Nanobody variants against an Advenella kashmirensis LprI-like protein

The target is a lysozyme inhibitor LprI-like N-terminal domain-containing protein from Advenella kashmirensis: MVFAYPGNESYAATQGDMNQAANTDYKKADARLNKVYREVLNKLEASQKTDLKAAQNAWIQYRDLDCKFQSSGAQGGSIQAMLVAGCLTDKTKARADELNTLLQCQEGDVSCVTAP

The starting nanobody, numbered sequentially along the chain, is: QVQLVETGGGLVQAGGSLRLSCAASGRTSGVHPIAWFRQAPGTEREFVALIMTLGISGYADSVKGRFVISRDNDKNMAYLQMNSLKSEDTAIYYCGAAEIQFGFDDLLVEDVDYWGQGTQVTVSS

Predicted complex (target, then binder):
Amino acid sequence: MVFAYPGNESYAATQGDMNQAANTDYKKADARLNKVYREVLNKLEASQKTDLKAAQNAWIQYRDLDCKFQSSGAQGGSIQAMLVAGCLTDKTKARADELNTLLQCQEGDVSCVTAP
Amino acid sequence: QVQLVETGGGLVQAGGSLRLSCAASGRTSGVHPIAWFRQAPGTEREFVALIMTLGISGYADSVKGRFVISRDNDKNMAYLQMNSLKSEDTAIYYCGAAEIQFGFDDLLVEDVDYWGQGTQVTVSS
């Protein structure tokens, strides 16, 4: 990905700068997912924690394989790392949103595993 | 179940370099983040660096710019290239892996599920 740069600025973003920015974005999404995941765990009984851990592990494997697949057109190219980090970021944000809905369960809602 | 074996430790003069290797084996070893921790005498085990399956990496501030972590997923190996070594880098170095995701900014010893036996790095002045 090439962004438009100011013409005479000495700090113009390189591919390395853009890769680092993409990694920073991923680390932020990862931190949010980890926070939400731990909050959901704290609402669960032991057997439900085991089920969530198994689901999360499977989702991580899916995410990583799918992001490798989606970035494979750039394999061997200088932008692949940025594409991988962007893919990981998007999927990680979506997963955090999914788990966050479990923090919104109303009391008595039997269709919601975390309902009080 | 993941098994981890560190190699590459030794004695080196300050300013020198060493490369540590971590061989991972067992079920699902290739899908886990791999991290390096270290423990100096009289201290607690502290985070050094980690690398995710797809190559995103993070470092403790004390080693940033001097250490480089990498991995070879086909060989189930992770590496820690340690440059510009200082006497305060003297420690037993452990590689670790977890079954669930890490947070880059808050990776803790208790979040690691599998540990290697450690390899000694000694930096003489």

All structures and binding outcomes here are computed, not measured.

Consider Ile56→Pro/Gly58→Ser/Asp111→Asn in the nanobody. Does it raise, lower, or preserve predicted binding?

Result: Lowers it, and no reliable pose emerges. In the starting binder, Ile56 of CDR2 rests against the target's Asn23, Tyr26 and Ala85, Gly58 grazes Lys27, and Asp111 of CDR3 forms a salt bridge with Arg38. Proline may distort CDR2, and asparagine lacks a charge, but their effects cannot be separated. The starting design stays.

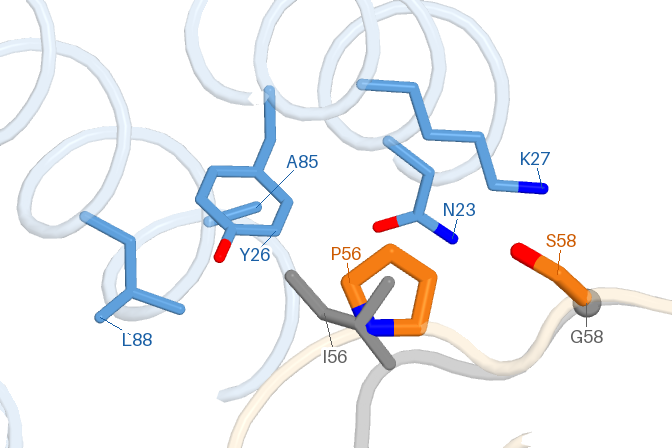
Ile56→Pro and Gly58→Ser near target Tyr26 and Lys27, with old side chains gray, new ones orange and target residues blue. These views use one predicted model apiece and draw its polar contacts as dashes; the text follows the consensus of the predictions, so the two can differ.

Does Met52→Gln/Glu110→Asp/Asp111→Gly make the nanobody a weaker predicted binder?

Result: No, a much stronger one, and it becomes the best design so far. Gln52 in CDR2 keeps methionine's packing against target Tyr26 and adds a hydrogen bond to it, while the binder's Phe104 gains a backbone hydrogen bond to target Asp30. These bonds may outweigh the lost Arg38 salt bridge. Position 110 has no lasting contact before or after.

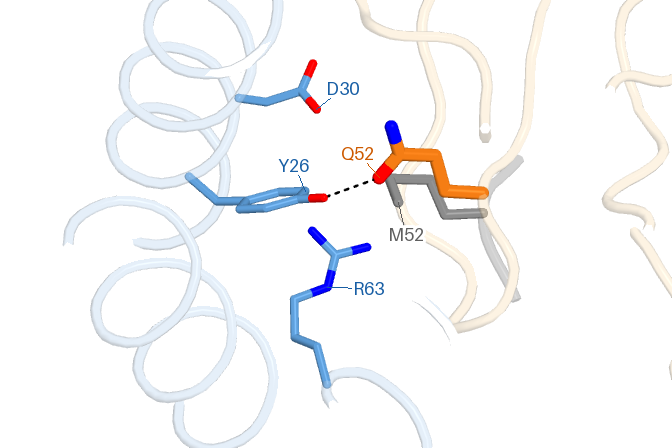
Met52→Gln beside target Tyr26, Asp30 and Arg63.

What does His32→Asn/Gln101→Asp/Phe104→Ile do to predicted affinity?

Result: Lowers it sharply, leaving no dependable pose. The binder's His32 in CDR1 and Gln101 in CDR3 both lean on target Ile60, while Phe104 covers Tyr26, Lys27 and Asp30. All three replacements are smaller, but the contacts do not establish why the combination fares badly.

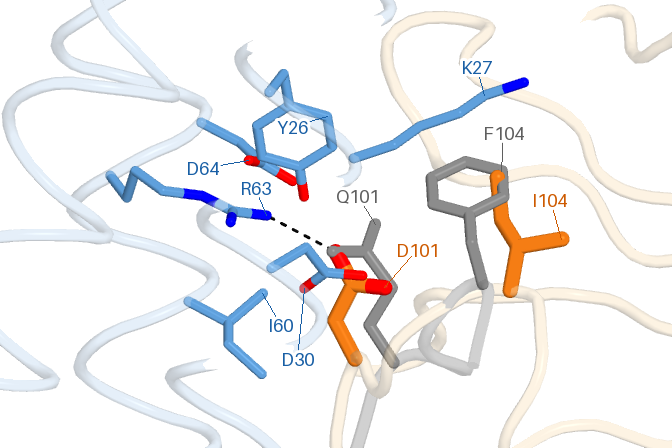
Gln101→Asp and Phe104→Ile with target Tyr26, Lys27, Asp30 and Ile60.

Consider Gly30→Pro/Ile56→Val/Asp106→Asn/Asp113→Leu. Does predicted binding rise, fall, or hold?

Result: It falls a long way, and the pose shifts. The binder's Pro30 meets target Gln61 but loses glycine's backbone hydrogen bond to Asn57. The shorter Val56 keeps Tyr26 but misses Ala85, and neutral Asn106 gives up a salt bridge with Arg38. Position 113 stays clear of the target. Losses across all three loops probably add up.

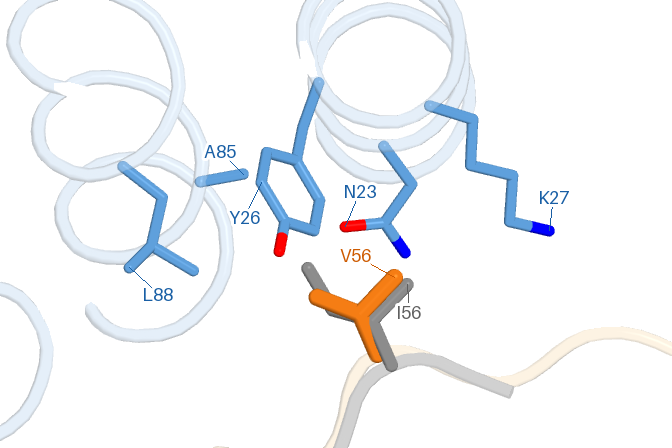
Ile56→Val near target Tyr26 and Ala85.

Is Gly58→Ser/Ile100→Thr/Gly103→Tyr predicted to weaken the binder?

Result: Yes, greatly, and the model cannot place it confidently. The binder's Ile100 lies against target Lys53, Gln56 and Asn57, and threonine offers less nonpolar surface. Gly103 skims target Asp30 and Asn34, where a tyrosine ring may crowd the helix. Ser58 adds a side chain near Lys27.

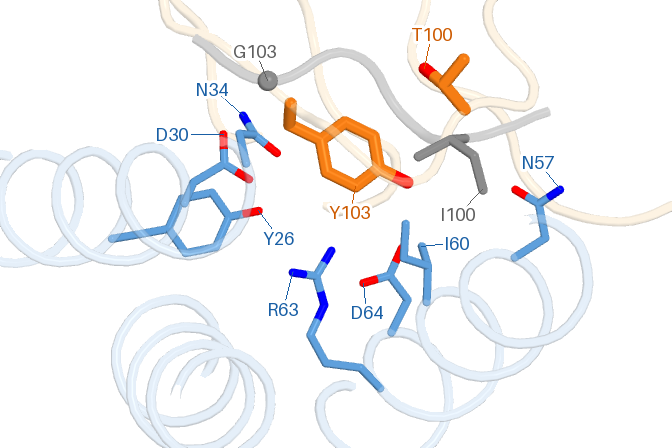
Ile100→Thr and Gly103→Tyr with target Asp30, Asn34 and Asn57.

What happens to predicted affinity with Gln101→Asp/Leu107→Tyr/Gly111→Asp?

Result: It rises, and this variant is now the best design so far. The binder's Asp101 keeps the contact with target Ile60 and adds a salt bridge to Arg63, while Asp111 restores the bridge to Arg38. Pairing both arginines plausibly offsets Asp101's closeness to the negative Asp30 and the loss of Phe104's backbone hydrogen bond. Position 107 makes no steady contact either way.

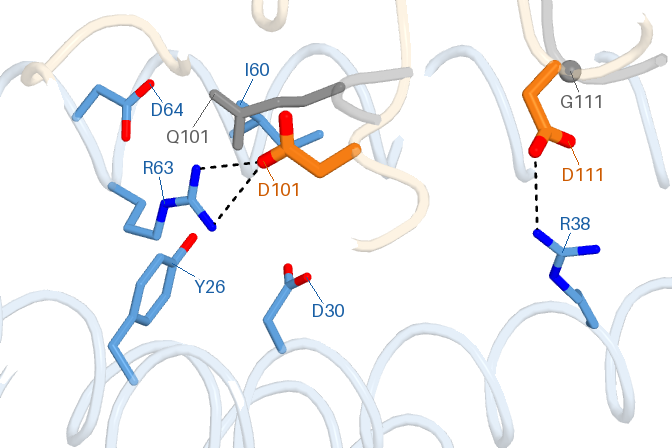
Gln101→Asp and Gly111→Asp with target Arg38, Ile60 and Arg63.

Consider His32→Gln/Leu54→Lys/Asp111→Glu. Does it raise, lower, or preserve predicted binding?

Result: Lowers it steeply, with no trustworthy pose. The binder's His32 hydrogen-bonds to target Asn57 and touches Ile60 and Gln61, an arrangement glutamine may not reproduce. Leu54 in CDR2 sits against Asp64, Val84 and Leu88, so lysine would bring a charge to a partly hydrophobic patch. Glu111 keeps its charge but is longer.

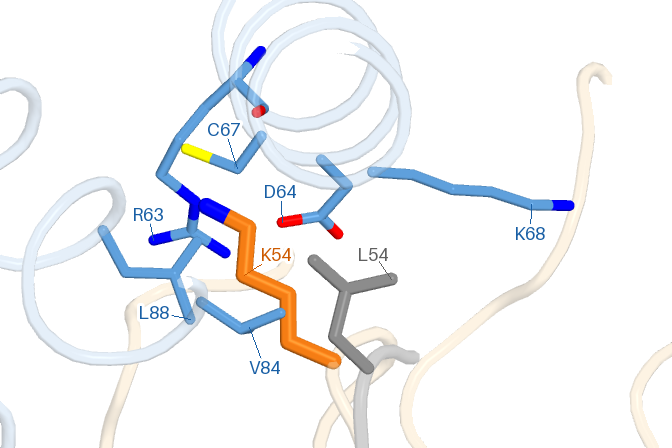
Leu54→Lys, laid onto the earlier design's pose, near target Asp64, Val84 and Leu88.

Does Gly30→Tyr/Thr53→Ala/Gly103→Gln make this a weaker predicted binder?

Result: Yes, far weaker. The binder's Tyr30 trades a backbone hydrogen bond to target Asn57 for packing on Gln61, and Ala53 lacks the hydroxyl that bonded to Asp64. Gln103 gains contact with target Ala31 and Asn34, but the binder's His32 loses its hold on Asn57 and Ile60. The added bulk seems a poor exchange for those hydrogen bonds.

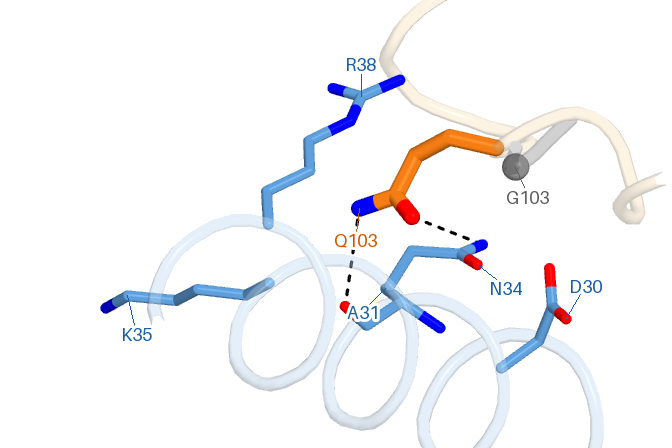
Gly103→Gln beside target Ala31 and Asn34.

What does Ser29→Leu/Thr53→Ser/Asp101→Asn/Gly103→Asp do to predicted affinity?

Result: Lowers it greatly. The binder's Asn101 hydrogen-bonds to target Asp30 but abandons Arg63 and Ile60. Asp103 picks up Asn34 and a salt bridge to Arg38, Ser53 preserves the bond to Asp64, and Leu29 loses a faint touch on Gln61. CDR1 also loses its hydrogen bonds to Asn57, so the new polar contacts apparently cannot replace the old ones.

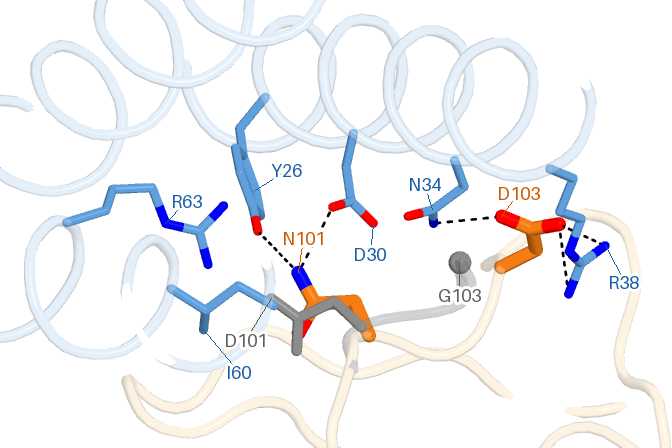
Asp101→Asn and Gly103→Asp with target Asp30, Asn34, Arg38 and Arg63.

Consider His32→Tyr/Ile56→Tyr/Glu99→Tyr. Does predicted binding rise, fall, or hold?

Result: It falls markedly. The binder's Tyr32 only brushes target Asn57, where histidine made hydrogen bonds. Tyr99 in CDR3 lies against Lys53 and Asn57 without glutamate's salt bridge or backbone bond. Tyr56 keeps Tyr26 and swaps Asn23 and Ala85 for Leu88, while neighboring Ser57 loses its backbone bond to target Lys27. The rings may be too bulky for these polar contacts to survive.

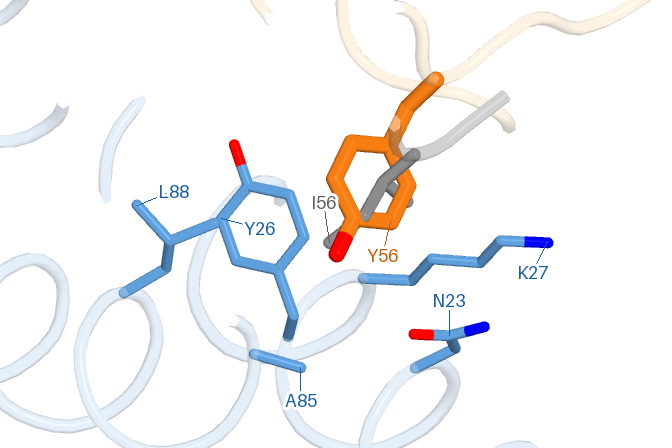
Ile56→Tyr among target Asn23, Tyr26, Ala85 and Leu88.

Does His32→Asn/Pro33→Val/Phe102→Leu/Phe104→Ile weaken predicted binding?

Result: No, it strengthens it, and the variant becomes the best design so far. The binder's Leu102 settles against target Leu33, Asn34 and Tyr37, where phenylalanine met Tyr37 and Arg38. Ile104 retains the packing on Tyr26, Lys27 and Asp30 and adds a backbone hydrogen bond to Asp30, while Asp105 gains a salt bridge to Lys27. Asn32 still holds Asn57 and Ile60, and Val33 has no steady contact.

Smaller aliphatic side chains may seat CDR3 better, despite lost bonds from the binder's Gly30 and Thr53. Asn32, Asp101 and Ile104 fared badly together earlier, so their value seems to depend on the surrounding sequence.

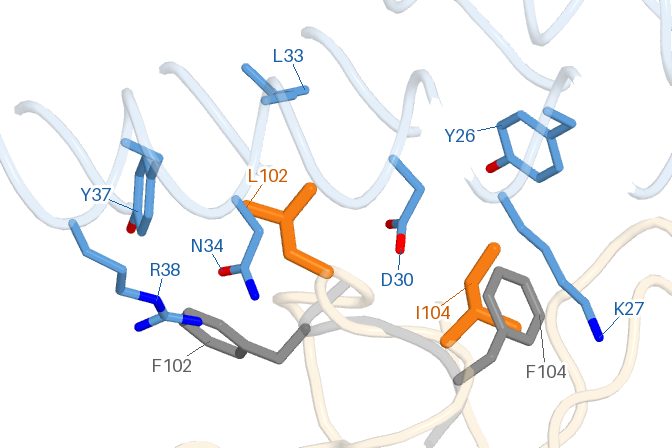
Phe102→Leu and Phe104→Ile along target Tyr26, Asp30, Leu33 and Tyr37.

What does Gln52→Met/Leu54→Val/Leu102→Arg/Ile104→Leu do to predicted affinity?

Result: Lowers it drastically, and no convincing pose remains. The binder's Met52 cannot match glutamine's hydrogen bond to target Tyr26, and Val54 has less reach toward Val84. Arg102 would put a charge against Leu33 and Tyr37, near the positive Arg38, while Leu104 changes the branching against Tyr26. Any of these could contribute.

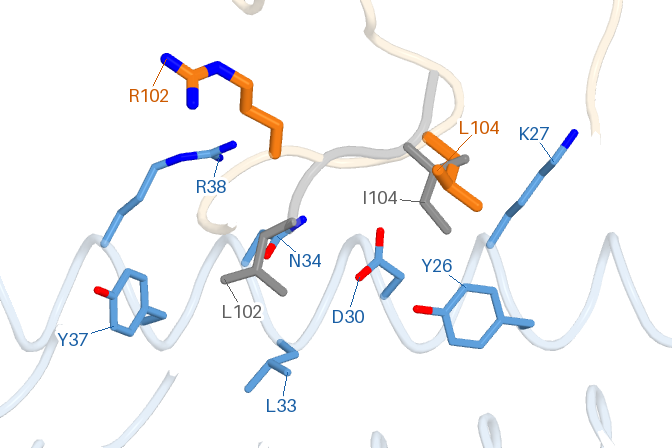
Leu102→Arg and Ile104→Leu with target Tyr26, Leu33, Tyr37 and Arg38.

Consider Gly103→Ala/Ile104→Val/Asp111→Ser. Does it raise, lower, or preserve predicted binding?

Result: Lowers it substantially. The binder's Ala103 touches target Asn34 but loses glycine's backbone hydrogen bond to Asp30. Val104 keeps its own backbone bond and Lys27, yet no longer packs against Tyr26 or Asp30, and Ser111 drops the Arg38 salt bridge. Even single-carbon changes may unsettle this stretch of CDR3.

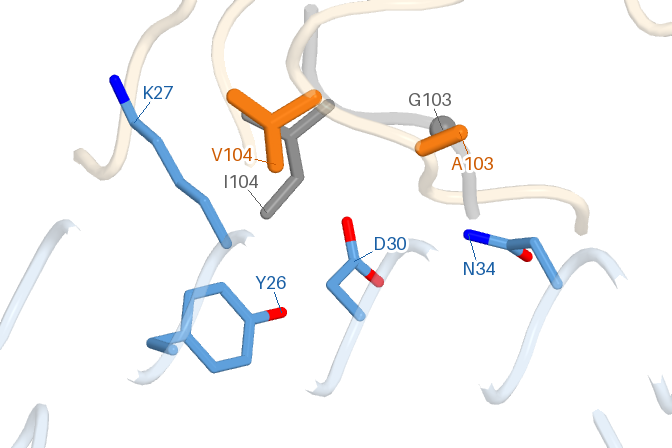
Ile104→Val and Gly103→Ala with target Tyr26, Lys27, Asp30 and Asn34.

Does Asn32→Met/Asp101→Glu/Asp111→Glu make the nanobody a weaker predicted binder?

Result: Yes, much weaker. The binder's Met32 lies against target Ile60 and Gln61 but loses the hydrogen bond to Asn57. Glu101 leaves Ile60 and Arg63 and approaches the like-charged Asp30, while Glu111 still pairs with Arg38. Leu102 also loses Leu33, and Gly103 its bond to Asp30, suggesting that the longer acid at 101 may displace the loop.

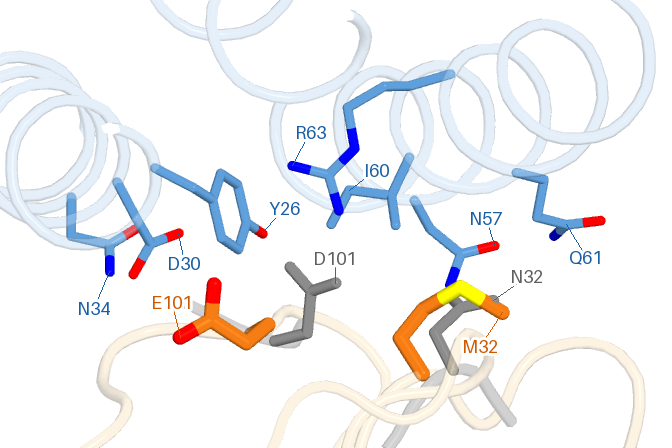
Asp101→Glu and Asn32→Met with target Asp30, Asn57, Ile60 and Arg63.

What happens to predicted affinity with Leu54→Met/Asp101→Glu/Gly103→Glu/Asp105→Ser?

Result: It drops heavily. This time the binder's Glu101 keeps target Ile60 and Arg63 and bonds to Tyr26 and Asn34, though it again nears Asp30. Glu103 loses the backbone bond to Asp30, Ser105 loses the Lys27 salt bridge, and Leu102 no longer packs against Leu33 or Asn34. Met54 exchanges Val84 for Lys68 and Leu88. Keeping the Arg63 bridge appears insufficient when the neighboring contacts go.

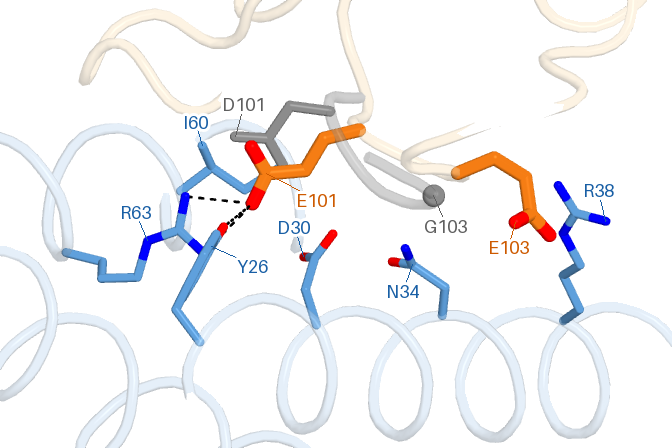
Asp101→Glu and Gly103→Glu with target Tyr26, Asp30, Asn34 and Arg63.

The best design overall carries His32→Asn/Pro33→Val/Met52→Gln/Gln101→Asp/Phe102→Leu/Phe104→Ile/Leu107→Tyr/Glu110→Asp. It has a confidently modelled interface and is predicted to bind far better than the start: QVQLVETGGGLVQAGGSLRLSCAASGRTSGVNVIAWFRQAPGTEREFVALIQTLGISGYADSVKGRFVISRDNDKNMAYLQMNSLKSEDTAIYYCGAAEIDLGIDDYLVDDVDYWGQGTQVTVSS

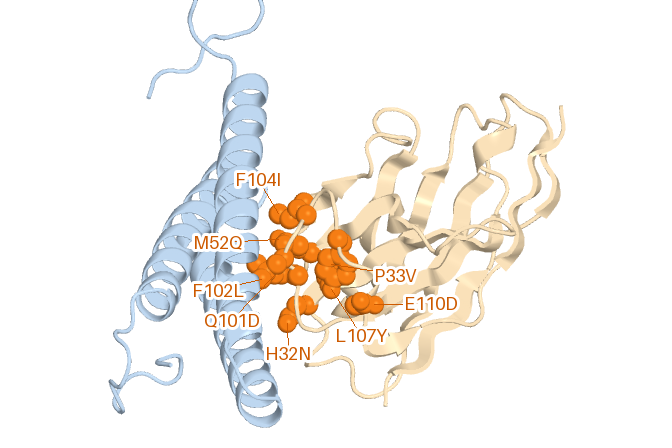
The final complex, with the target pale blue, the binder pale orange and side chains that differ from the start as orange spheres.

Because mutations always came in groups, the preferences at single positions are inferences. Against this helical surface, the predictions favor medium-sized aliphatic side chains: binder Leu54 on target Val84, Ile56 on Tyr26 and Leu88, Ile100 on Tyr37 and Gln56, Leu102 on Leu33 and Tyr37, and Ile104 on Tyr26 and Lys27. They favor amides for hydrogen bonding, with binder Asn32 at target Asn57 and Gln52 at Tyr26. Aspartates at binder positions 101, 105 and 111 pair with target Arg63, Lys27 and Arg38, although the last bridge can be spared in some settings. Glycine at 103 appears to let the CDR3 backbone approach target Asp30.

The predictions disfavor variants with any tested side chain at 103, positive charge at 54 or 102, valine at 54, 56 or 104, or glutamate at 101. Extra contacts bring no predicted benefit in the variants that give up CDR1's hydrogen bonds to target Asn57 or CDR3's close fit along the helix from Tyr26 to Tyr37.